Biochemist: The target is the protein component of ribonuclease P from Parvularcula: MALARLRRRSDFLALRHGKRASRRAFLLQALPNGTDEVRIGFTVTKKLGNAVMRNRIKRRLRAAAAAVFPEHAAPGHDYNLLARPHAATLSFPALLDDLRSALVEAGGSIPPR

The starting nanobody, numbered sequentially like the target, is: QVQLQESGGGLVQAGGSLRLSCAASERTSSIVAIGWFRQAPGREREFLAQIGWKSGVTYYAESVKDRTTISRDNAKNTVYLEMNNLNADDTGIYFCAARVRSSDGFTIRFAYWGQGTQVTVSS

Here is the predicted structure of the unmutated complex.
Amino acid sequence: MALARLRRRSDFLALRHGKRASRRAFLLQALPNGTDEVRIGFTVTKKLGNAVMRNRIKRRLRAAAAAVFPEHAAPGHDYNLLARPHAATLSFPALLDDLRSALVEAGGSIPPR
Amino acid sequence: QVQLQESGGGLVQAGGSLRLSCAASERTSSIVAIGWFRQAPGREREFLAQIGWKSGVTYYAESVKDRTTISRDNAKNTVYLEMNNLNADDTGIYFCAARVRSSDGFTIRFAYWGQGTQVTVSS
């Protein structure tokens, strides 16, 4: 079963012009997509390590996204998590906190009172 | 599966307010967010607001954020939409919808919808 994700190069290029929030483990990019669906992409470049390391980073970012986006993602937005080196090593609770705060900064979500 | 029931619609005077309820039942443990939408005659369905089921994090459509509040009552499995300063353009059918946990976690949509409640704004 394939995960839904950004596939087209044009969609990734458009995200460069969207809102963004930088954290130790990732850069979050966010852009409205003209639909009512949410799409989530992950970018892990070869600079971050060999295939084993890149797969570890992808798994950690996907797990964080699965925990946070369902409640925090705005409808009709594309999101991309561009991995940074701390993605392999940052504690998972800190990764989740960073993603929540990044969605406030770039994603427009409002924390509860 | 998840069942949603809207209430609180009806006739409202221009300049007035609406307060709608969305009661959730059946498999509510699978719900991750509730959203409110509306559909005016001849127009496409429009997103208004959403709230995270456990977190309480909110998000509002830019066009209505200045006059709209979404909230939840934890004890009643109920989400509310309040909108102030109504005008004729706010007339339409208002729906609540649920986003549920999916096996892949990455294509996130509102999968379950209430039947809708009519709101009519008169001058």
């Amino acid at each position: 079963m394939a995960l839904a994700r950004l596939r087209r190069r044009s969609d990734f290029l458009a995200l460069r012009h969207g809102k963004r929030a930088s954290r130790r483990a990732f850069l979050l990019q966010a852009l409205p997509n003209g639909t009512d669906e949410v799409r989530i992409g992950f970018t892990v470049t070869k600079k971050l390590g060999n295939a084993v390391m890149r797969n570890r980073i992808k798994r950690r970012l996907r797990a964080a996204a699965a925990a946070v986006f369902p409640e925090h993602a705005a409808p009709g937005h594309d999101y991309n998590l561009l991995a940074r080196p701390h993605a392999a090593t940052l504690s998972f609770p800190a990764l989740l906190d960073d993603l929540r705060s990044a969605l406030v900064e770039a994603g427009g979500s409002i924390p509860p009172r | 599966q998840v069942q949603l029931q809207e209430s609180g619609g009806g006739l409202v005077q221009a300049g007035g307010s609406l307060r709608l309820s969305c009661a959730a039942s059946e498999r509510t443990s699978s719900i991750v967010a509730i959203g409110w939408f509306r559909q005016a005659p001849g127009r496409e369905r429009e997103f208004l607001a959403q709230i995270g089921w456990k977190s309480g994090v909110t998000y509002y459509a830019e066009s209505v954020k200045d006059r709209t509040t979404i909230s939840r009552d934890n004890a009643k499995n109920t989400v509310y939409l309040e909108m102030n300063n109504l005008n004729a353009d706010d007339t339409g059918i208002y729906f609540c919808a649920a986003r549920v946990r999916s096996s892949d976690g990455f294509t996130i949509r509102f999968a379950y919808w209430g039947q809708g409640t009519q709101v009519t704004v008169s001058s």

Where does it sit?

Structural biologist: Mainly on target P70 to P75 and G108 to I110, through CDR2, CDR3 and nearby framework, with CDR3 also reaching target L3, V38 and R62. Every structure and effect here is computed, without experimental confirmation.

Biochemist: Binder T107, in CDR3, has no lasting target contact. Is T107M worth synthesizing for tighter binding?

Structural biologist: No, it is predicted to bind far worse, and no reliable complex emerges. Methionine may be too long for this spot.

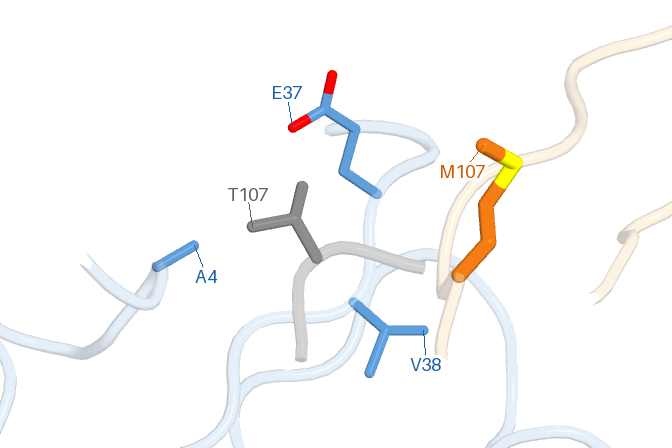
T107M overlaid on the earlier pose near target A4, E37 and V38, with the old side chain gray, the new orange and target residues blue. These views use one predicted model apiece and draw its polar contacts as dashes; the discussion ignores those that don't recur across predictions.

Biochemist: Binder G52, in CDR2, grazes target E71. Is G52E likely to make it stickier?

Structural biologist: No, likely far less sticky, with no dependable docking. The swap probably crowds the loop and puts like charges together.

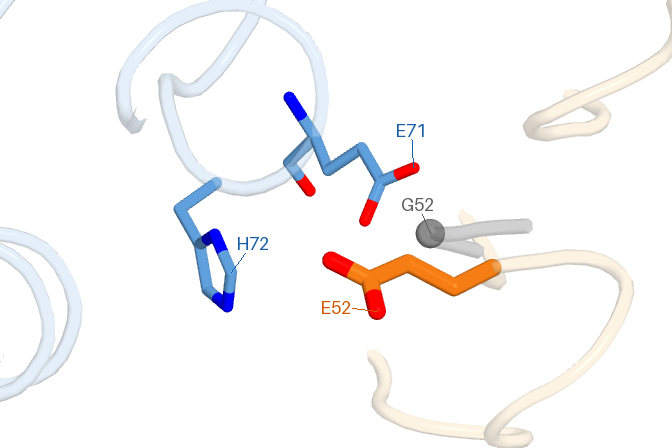
G52E near target E71 and H72.

Biochemist: Binder Q50, also in CDR2, hydrogen-bonds to the target's A73 backbone. Does Q50G+G52R push affinity up or down?

Structural biologist: Far down, by prediction, and the placement is uncertain. Glycine cannot make that side-chain bond, and arginine may not fit despite its opposite charge to E71.

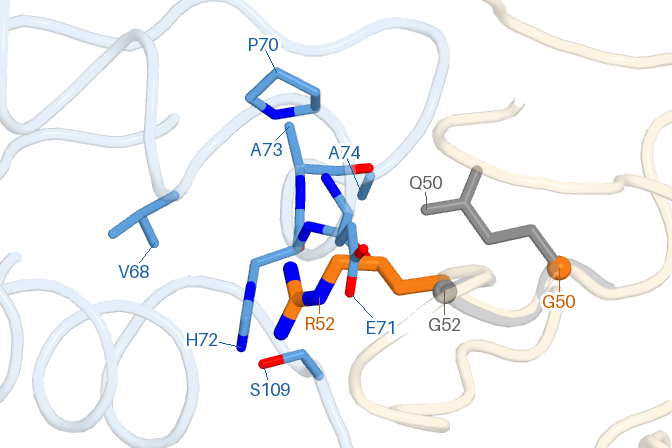
Q50G+G52R overlaid on the earlier pose near target E71, H72 and A73.

Biochemist: Binder F106, in CDR3, rests against target L3 and R62. After F106V, does binding drop?

Structural biologist: Yes, predicted binding drops sharply, leaving no trustworthy arrangement. Valine presumably cannot cover the surface the ring does.

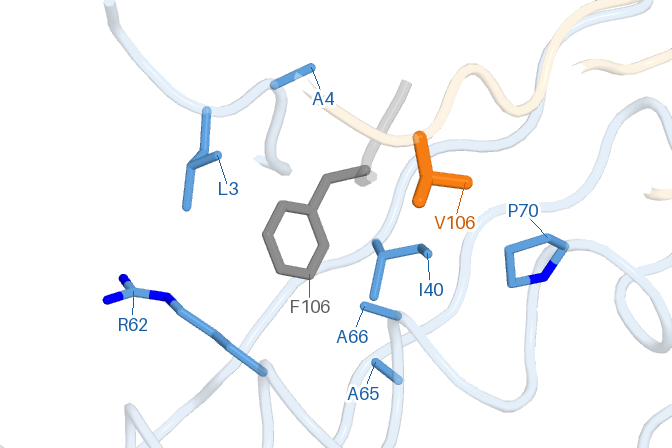
F106V overlaid on the earlier pose near target L3, R62 and A66.

Biochemist: In CDR2, binder V57 touches target H72 and S109, while Y59 touches target A74 and G108. Is V57I+Y59E worth making?

Structural biologist: No, expect much weaker binding; the complex is unresolved. Replacing a ring with a charge against those small residues is my suspect, but the swaps are not separated.

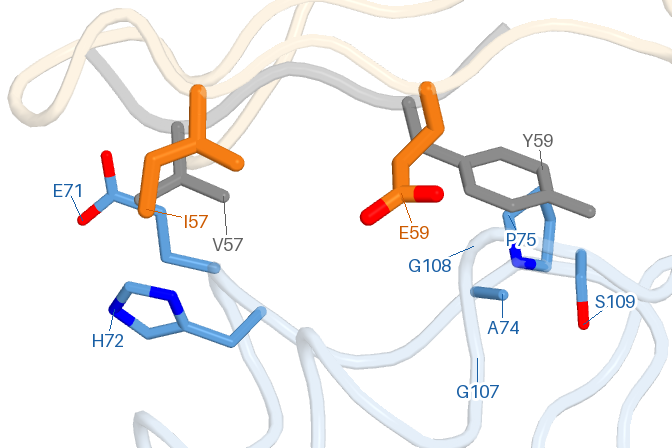
V57I+Y59E near target H72, A74, G108 and S109.

Biochemist: Binder I108, in CDR3, lies against target V38 and P70. Would I108F be stickier?

Structural biologist: Yes, likely stickier. The ring keeps those partners and adds target L3, I40, F69 and A73, apparently filling a hydrophobic hollow more completely. Binder R99 loses its bond to the A73 backbone, but this variant becomes the running best.

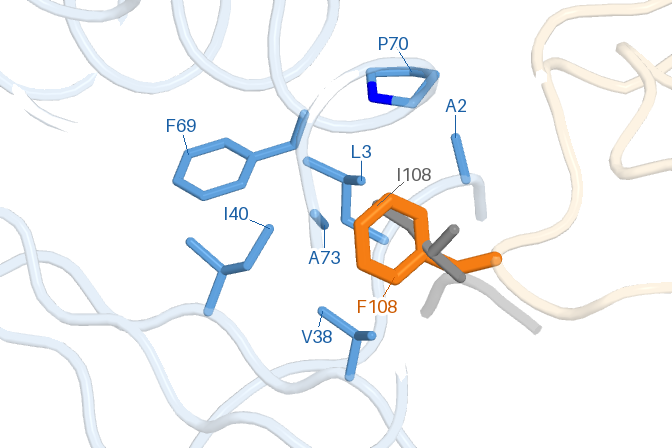
I108F among target V38, I40, F69 and P70.

Biochemist: Binder G56, in CDR2, skims target E71, I110 and P112, and F106 now meets target L3, A66 and P70. Which way does G56D+F106S move affinity?

Structural biologist: Steeply down in the prediction, without a credible pose. Serine gives up hydrophobic bulk, and aspartate may repel E71; either could be responsible.

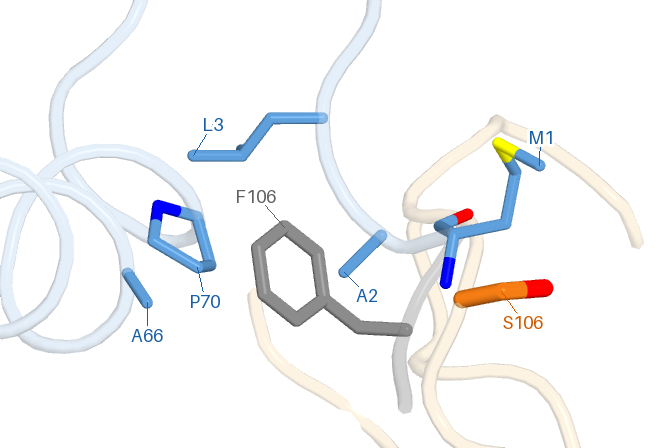
F106S overlaid on the earlier pose near target L3, A66 and P70.

Biochemist: Both those CDR2 glycines lie lightly against target E71. Does binding fall with G52Y+G56W?

Structural biologist: Yes, computed binding falls a long way, and the nanobody finds no convincing position. The loop probably lacks room for these rings together.

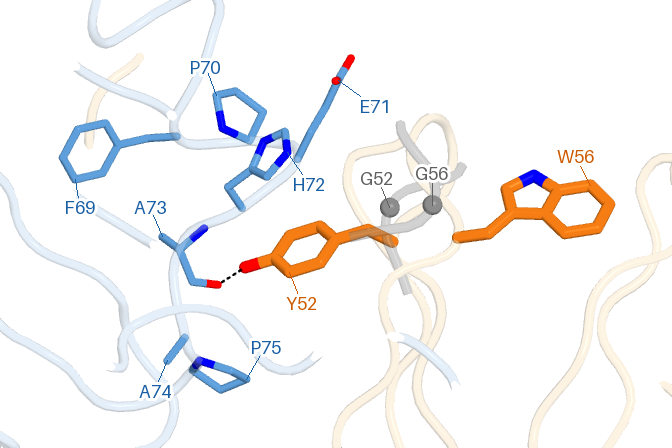
G52Y+G56W near target P70, E71 and H72.

Biochemist: Binder T58, in CDR2, pairs backbones with target I110, and F108 fills the hollow. Is T58D+F108L worth synthesizing?

Structural biologist: No, it probably binds far worse. D58 loses the pairing and leucine no longer reaches target L3 or A73, although binder R99 regains its A73 bond. Both losses plausibly matter.

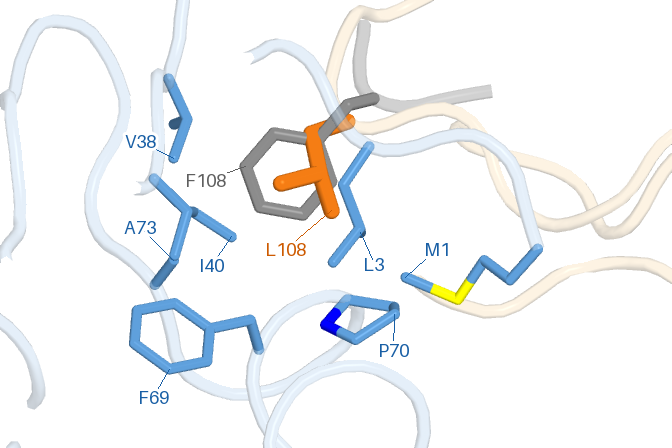
F108L near target V38, I40, F69 and P70.

Biochemist: Binder V32, in CDR1, leans on target P70, while T107 still has no regular partner. Is V32H+T107S stickier?

Structural biologist: Yes, it is predicted to be, and it becomes the running best. H32 stays against P70 and S107 remains free. Elsewhere, binder Y59 trades target P75 for packing and a hydrogen bond with H77, and R99 recovers its A73 bond. The benefit may be indirect, and neither swap can claim it alone.

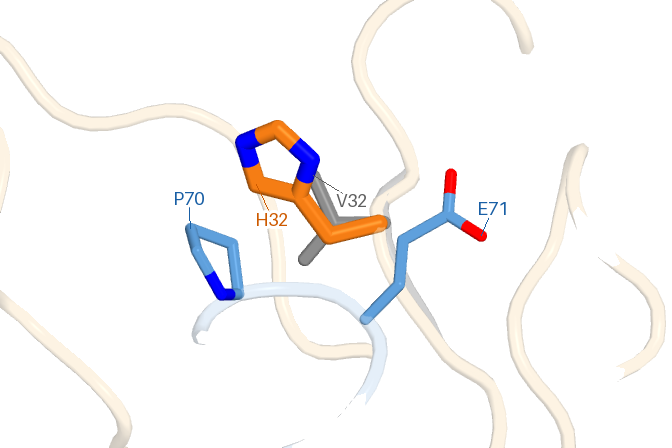
V32H beside target P70 and E71.

Biochemist: Besides H77, binder Y59 touches target A74 and G108, and G52 still grazes target E71. Up or down for G52F+Y59H?

Structural biologist: Predicted affinity is far down, with no well-defined complex. Every replacement of G52 so far accompanies a loss, suggesting tight space, though histidine may contribute.

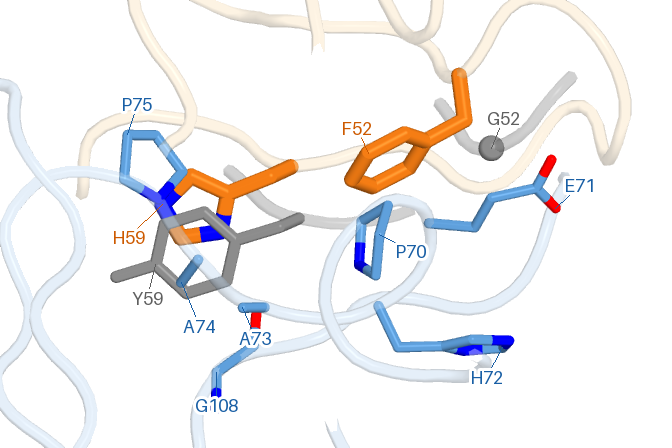
G52F+Y59H near target E71, A74 and G108.

Biochemist: Binder S55, in CDR2, hydrogen-bonds to target E71 through both backbone and side chain. Does S55F weaken binding?

Structural biologist: No, predicted binding rises instead. F55 keeps the backbone bond and lays its ring against E71. The backbones of binder W53 and G56 now bond to E71 too, and H32 bonds to the target's P70 backbone. A better-seated loop seemingly outweighs losing the hydroxyl, Y59's hold on H77 and V57's on S109. This is the new running best.

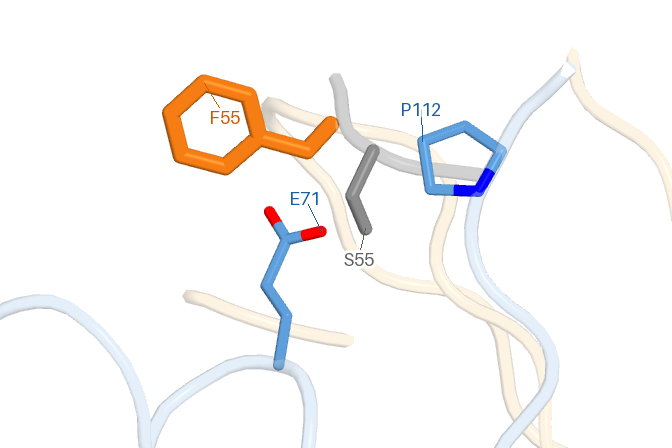
S55F near target E71 and P112.

Biochemist: So binder G56 bonds to target E71, and Y59 now lies on target A74, P75 and G108. Is G56V+Y59P worth making?

Structural biologist: No, binding is expected to be far poorer, and the docking is unreliable. Valine may strain a turn suited to glycine, while proline removes the ring and restricts the backbone.

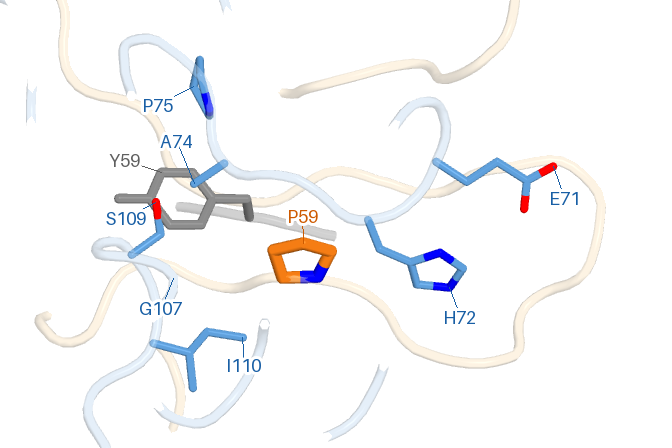
Y59P near target A74, P75 and G107.

Biochemist: In the running best, binder F106 pairs backbones with target I40 and contacts I40, F42, R62, A65 and A66. With G56 still bonded to E71, is G56H+F106W stickier?

Structural biologist: No, likely less sticky. Tryptophan keeps all those contacts, but H56 loses the E71 bond, as does binder V57, and H32 loses its P70 bond. Despite new contacts with target D36 and H72, this points toward position 56, without isolating it.

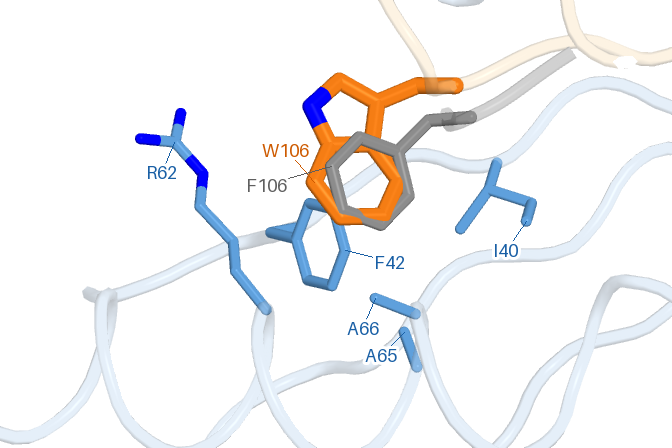
F106W among target I40, F42, R62, A65 and A66.

Biochemist: Binder D104, in CDR3, brushes target R5 and R62, and S107 now rests on target A4. Does D104E+S107G raise or lower affinity?

Structural biologist: It lowers predicted affinity greatly. E104 drifts toward target L3 and A4, G107 only skims V38 and R39, and binder F106 loses its pairing with I40. Glycine may loosen the loop, or the longer acid may displace it.

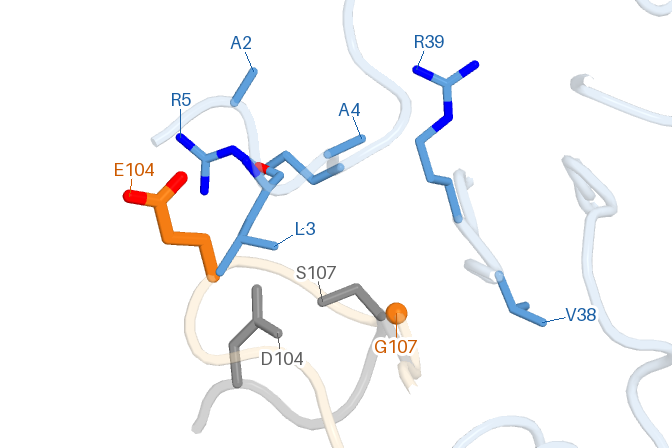
D104E+S107G near target L3, A4, R5, V38 and R39.

Biochemist: Binder F108 now pairs backbones with target V38 and touches V38, I40, F69, P70 and A73. After F108N, does binding go down?

Structural biologist: Yes, far down in the model. Asparagine keeps the pairing, adds a bond to the V38 backbone and touches target A4, but abandons the hollow. Binder H32 and V57 also lose hydrogen bonds. An extra polar bond apparently cannot replace a buried ring.

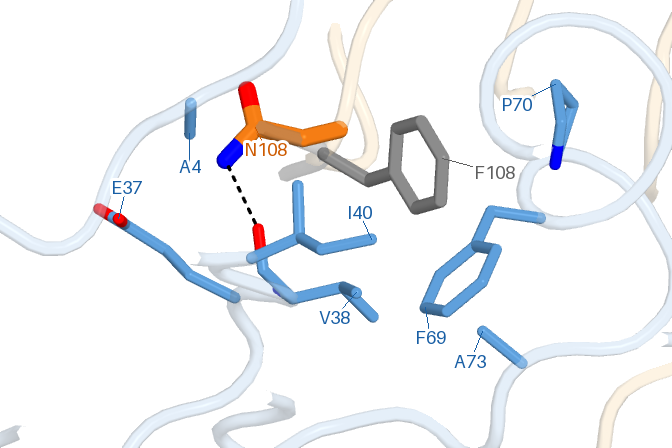
F108N near target A4, V38, I40 and F69.

Biochemist: Binder D104 only brushes target R5 and R62. Is D104L worth synthesizing?

Structural biologist: No, it probably binds far worse. Leucine merely grazes target M1, while binder H32 loses its P70 bond and W53 and V57 their E71 bonds. Aspartate's slight contacts don't explain so large an effect. It may shape the loop, since charge-preserving glutamate also appears in a losing variant.

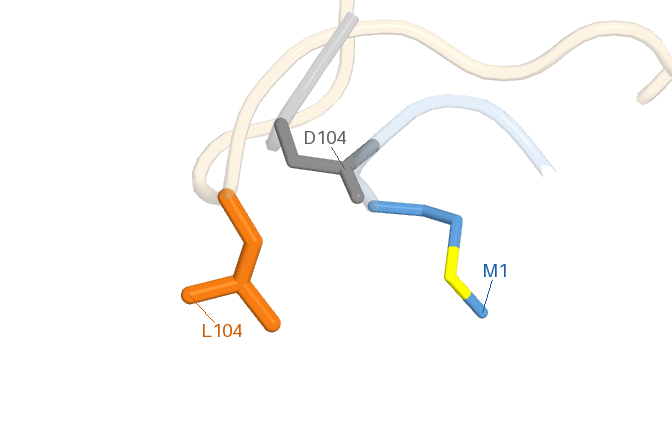
D104L near target M1, with the old binder overlaid on the new pose.

Biochemist: Which design comes out best overall?

Structural biologist: V32H+S55F+T107S+I108F, with a confidently modelled interface and far better predicted binding than the start: QVQLQESGGGLVQAGGSLRLSCAASERTSSIHAIGWFRQAPGREREFLAQIGWKFGVTYYAESVKDRTTISRDNAKNTVYLEMNNLNADDTGIYFCAARVRSSDGFSFRFAYWGQGTQVTVSS

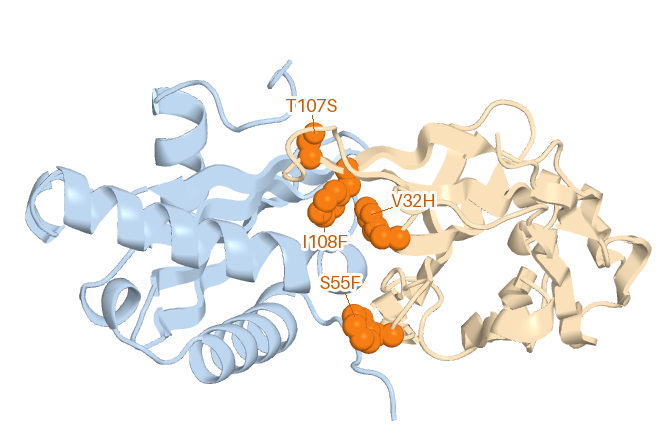
The final complex, target pale blue and binder pale orange, with side chains that differ from the start as orange spheres.

Biochemist: What does this target want from a binder?

Structural biologist: The predictions favor aromatic rings at binder 106 and 108, the first against target F42 and the helix carrying R62, the second among V38, I40 and F69, with both backbones paired to the target strand. They also favor a CDR2 backbone wrapped around target E71, with phenylalanine at 55 and glycine at 52 and probably 56.

Around that core, the preferred design has binder H32, Q50 and R99 bonding to the target's P70 to A73 backbone, T58 paired with I110, and Y59 covering A74 and P75. Keep aspartate at 104 and a small hydroxyl side chain at 107. Avoid crowding the glycines, lengthening 107, or putting smaller or polar residues at 106 and 108.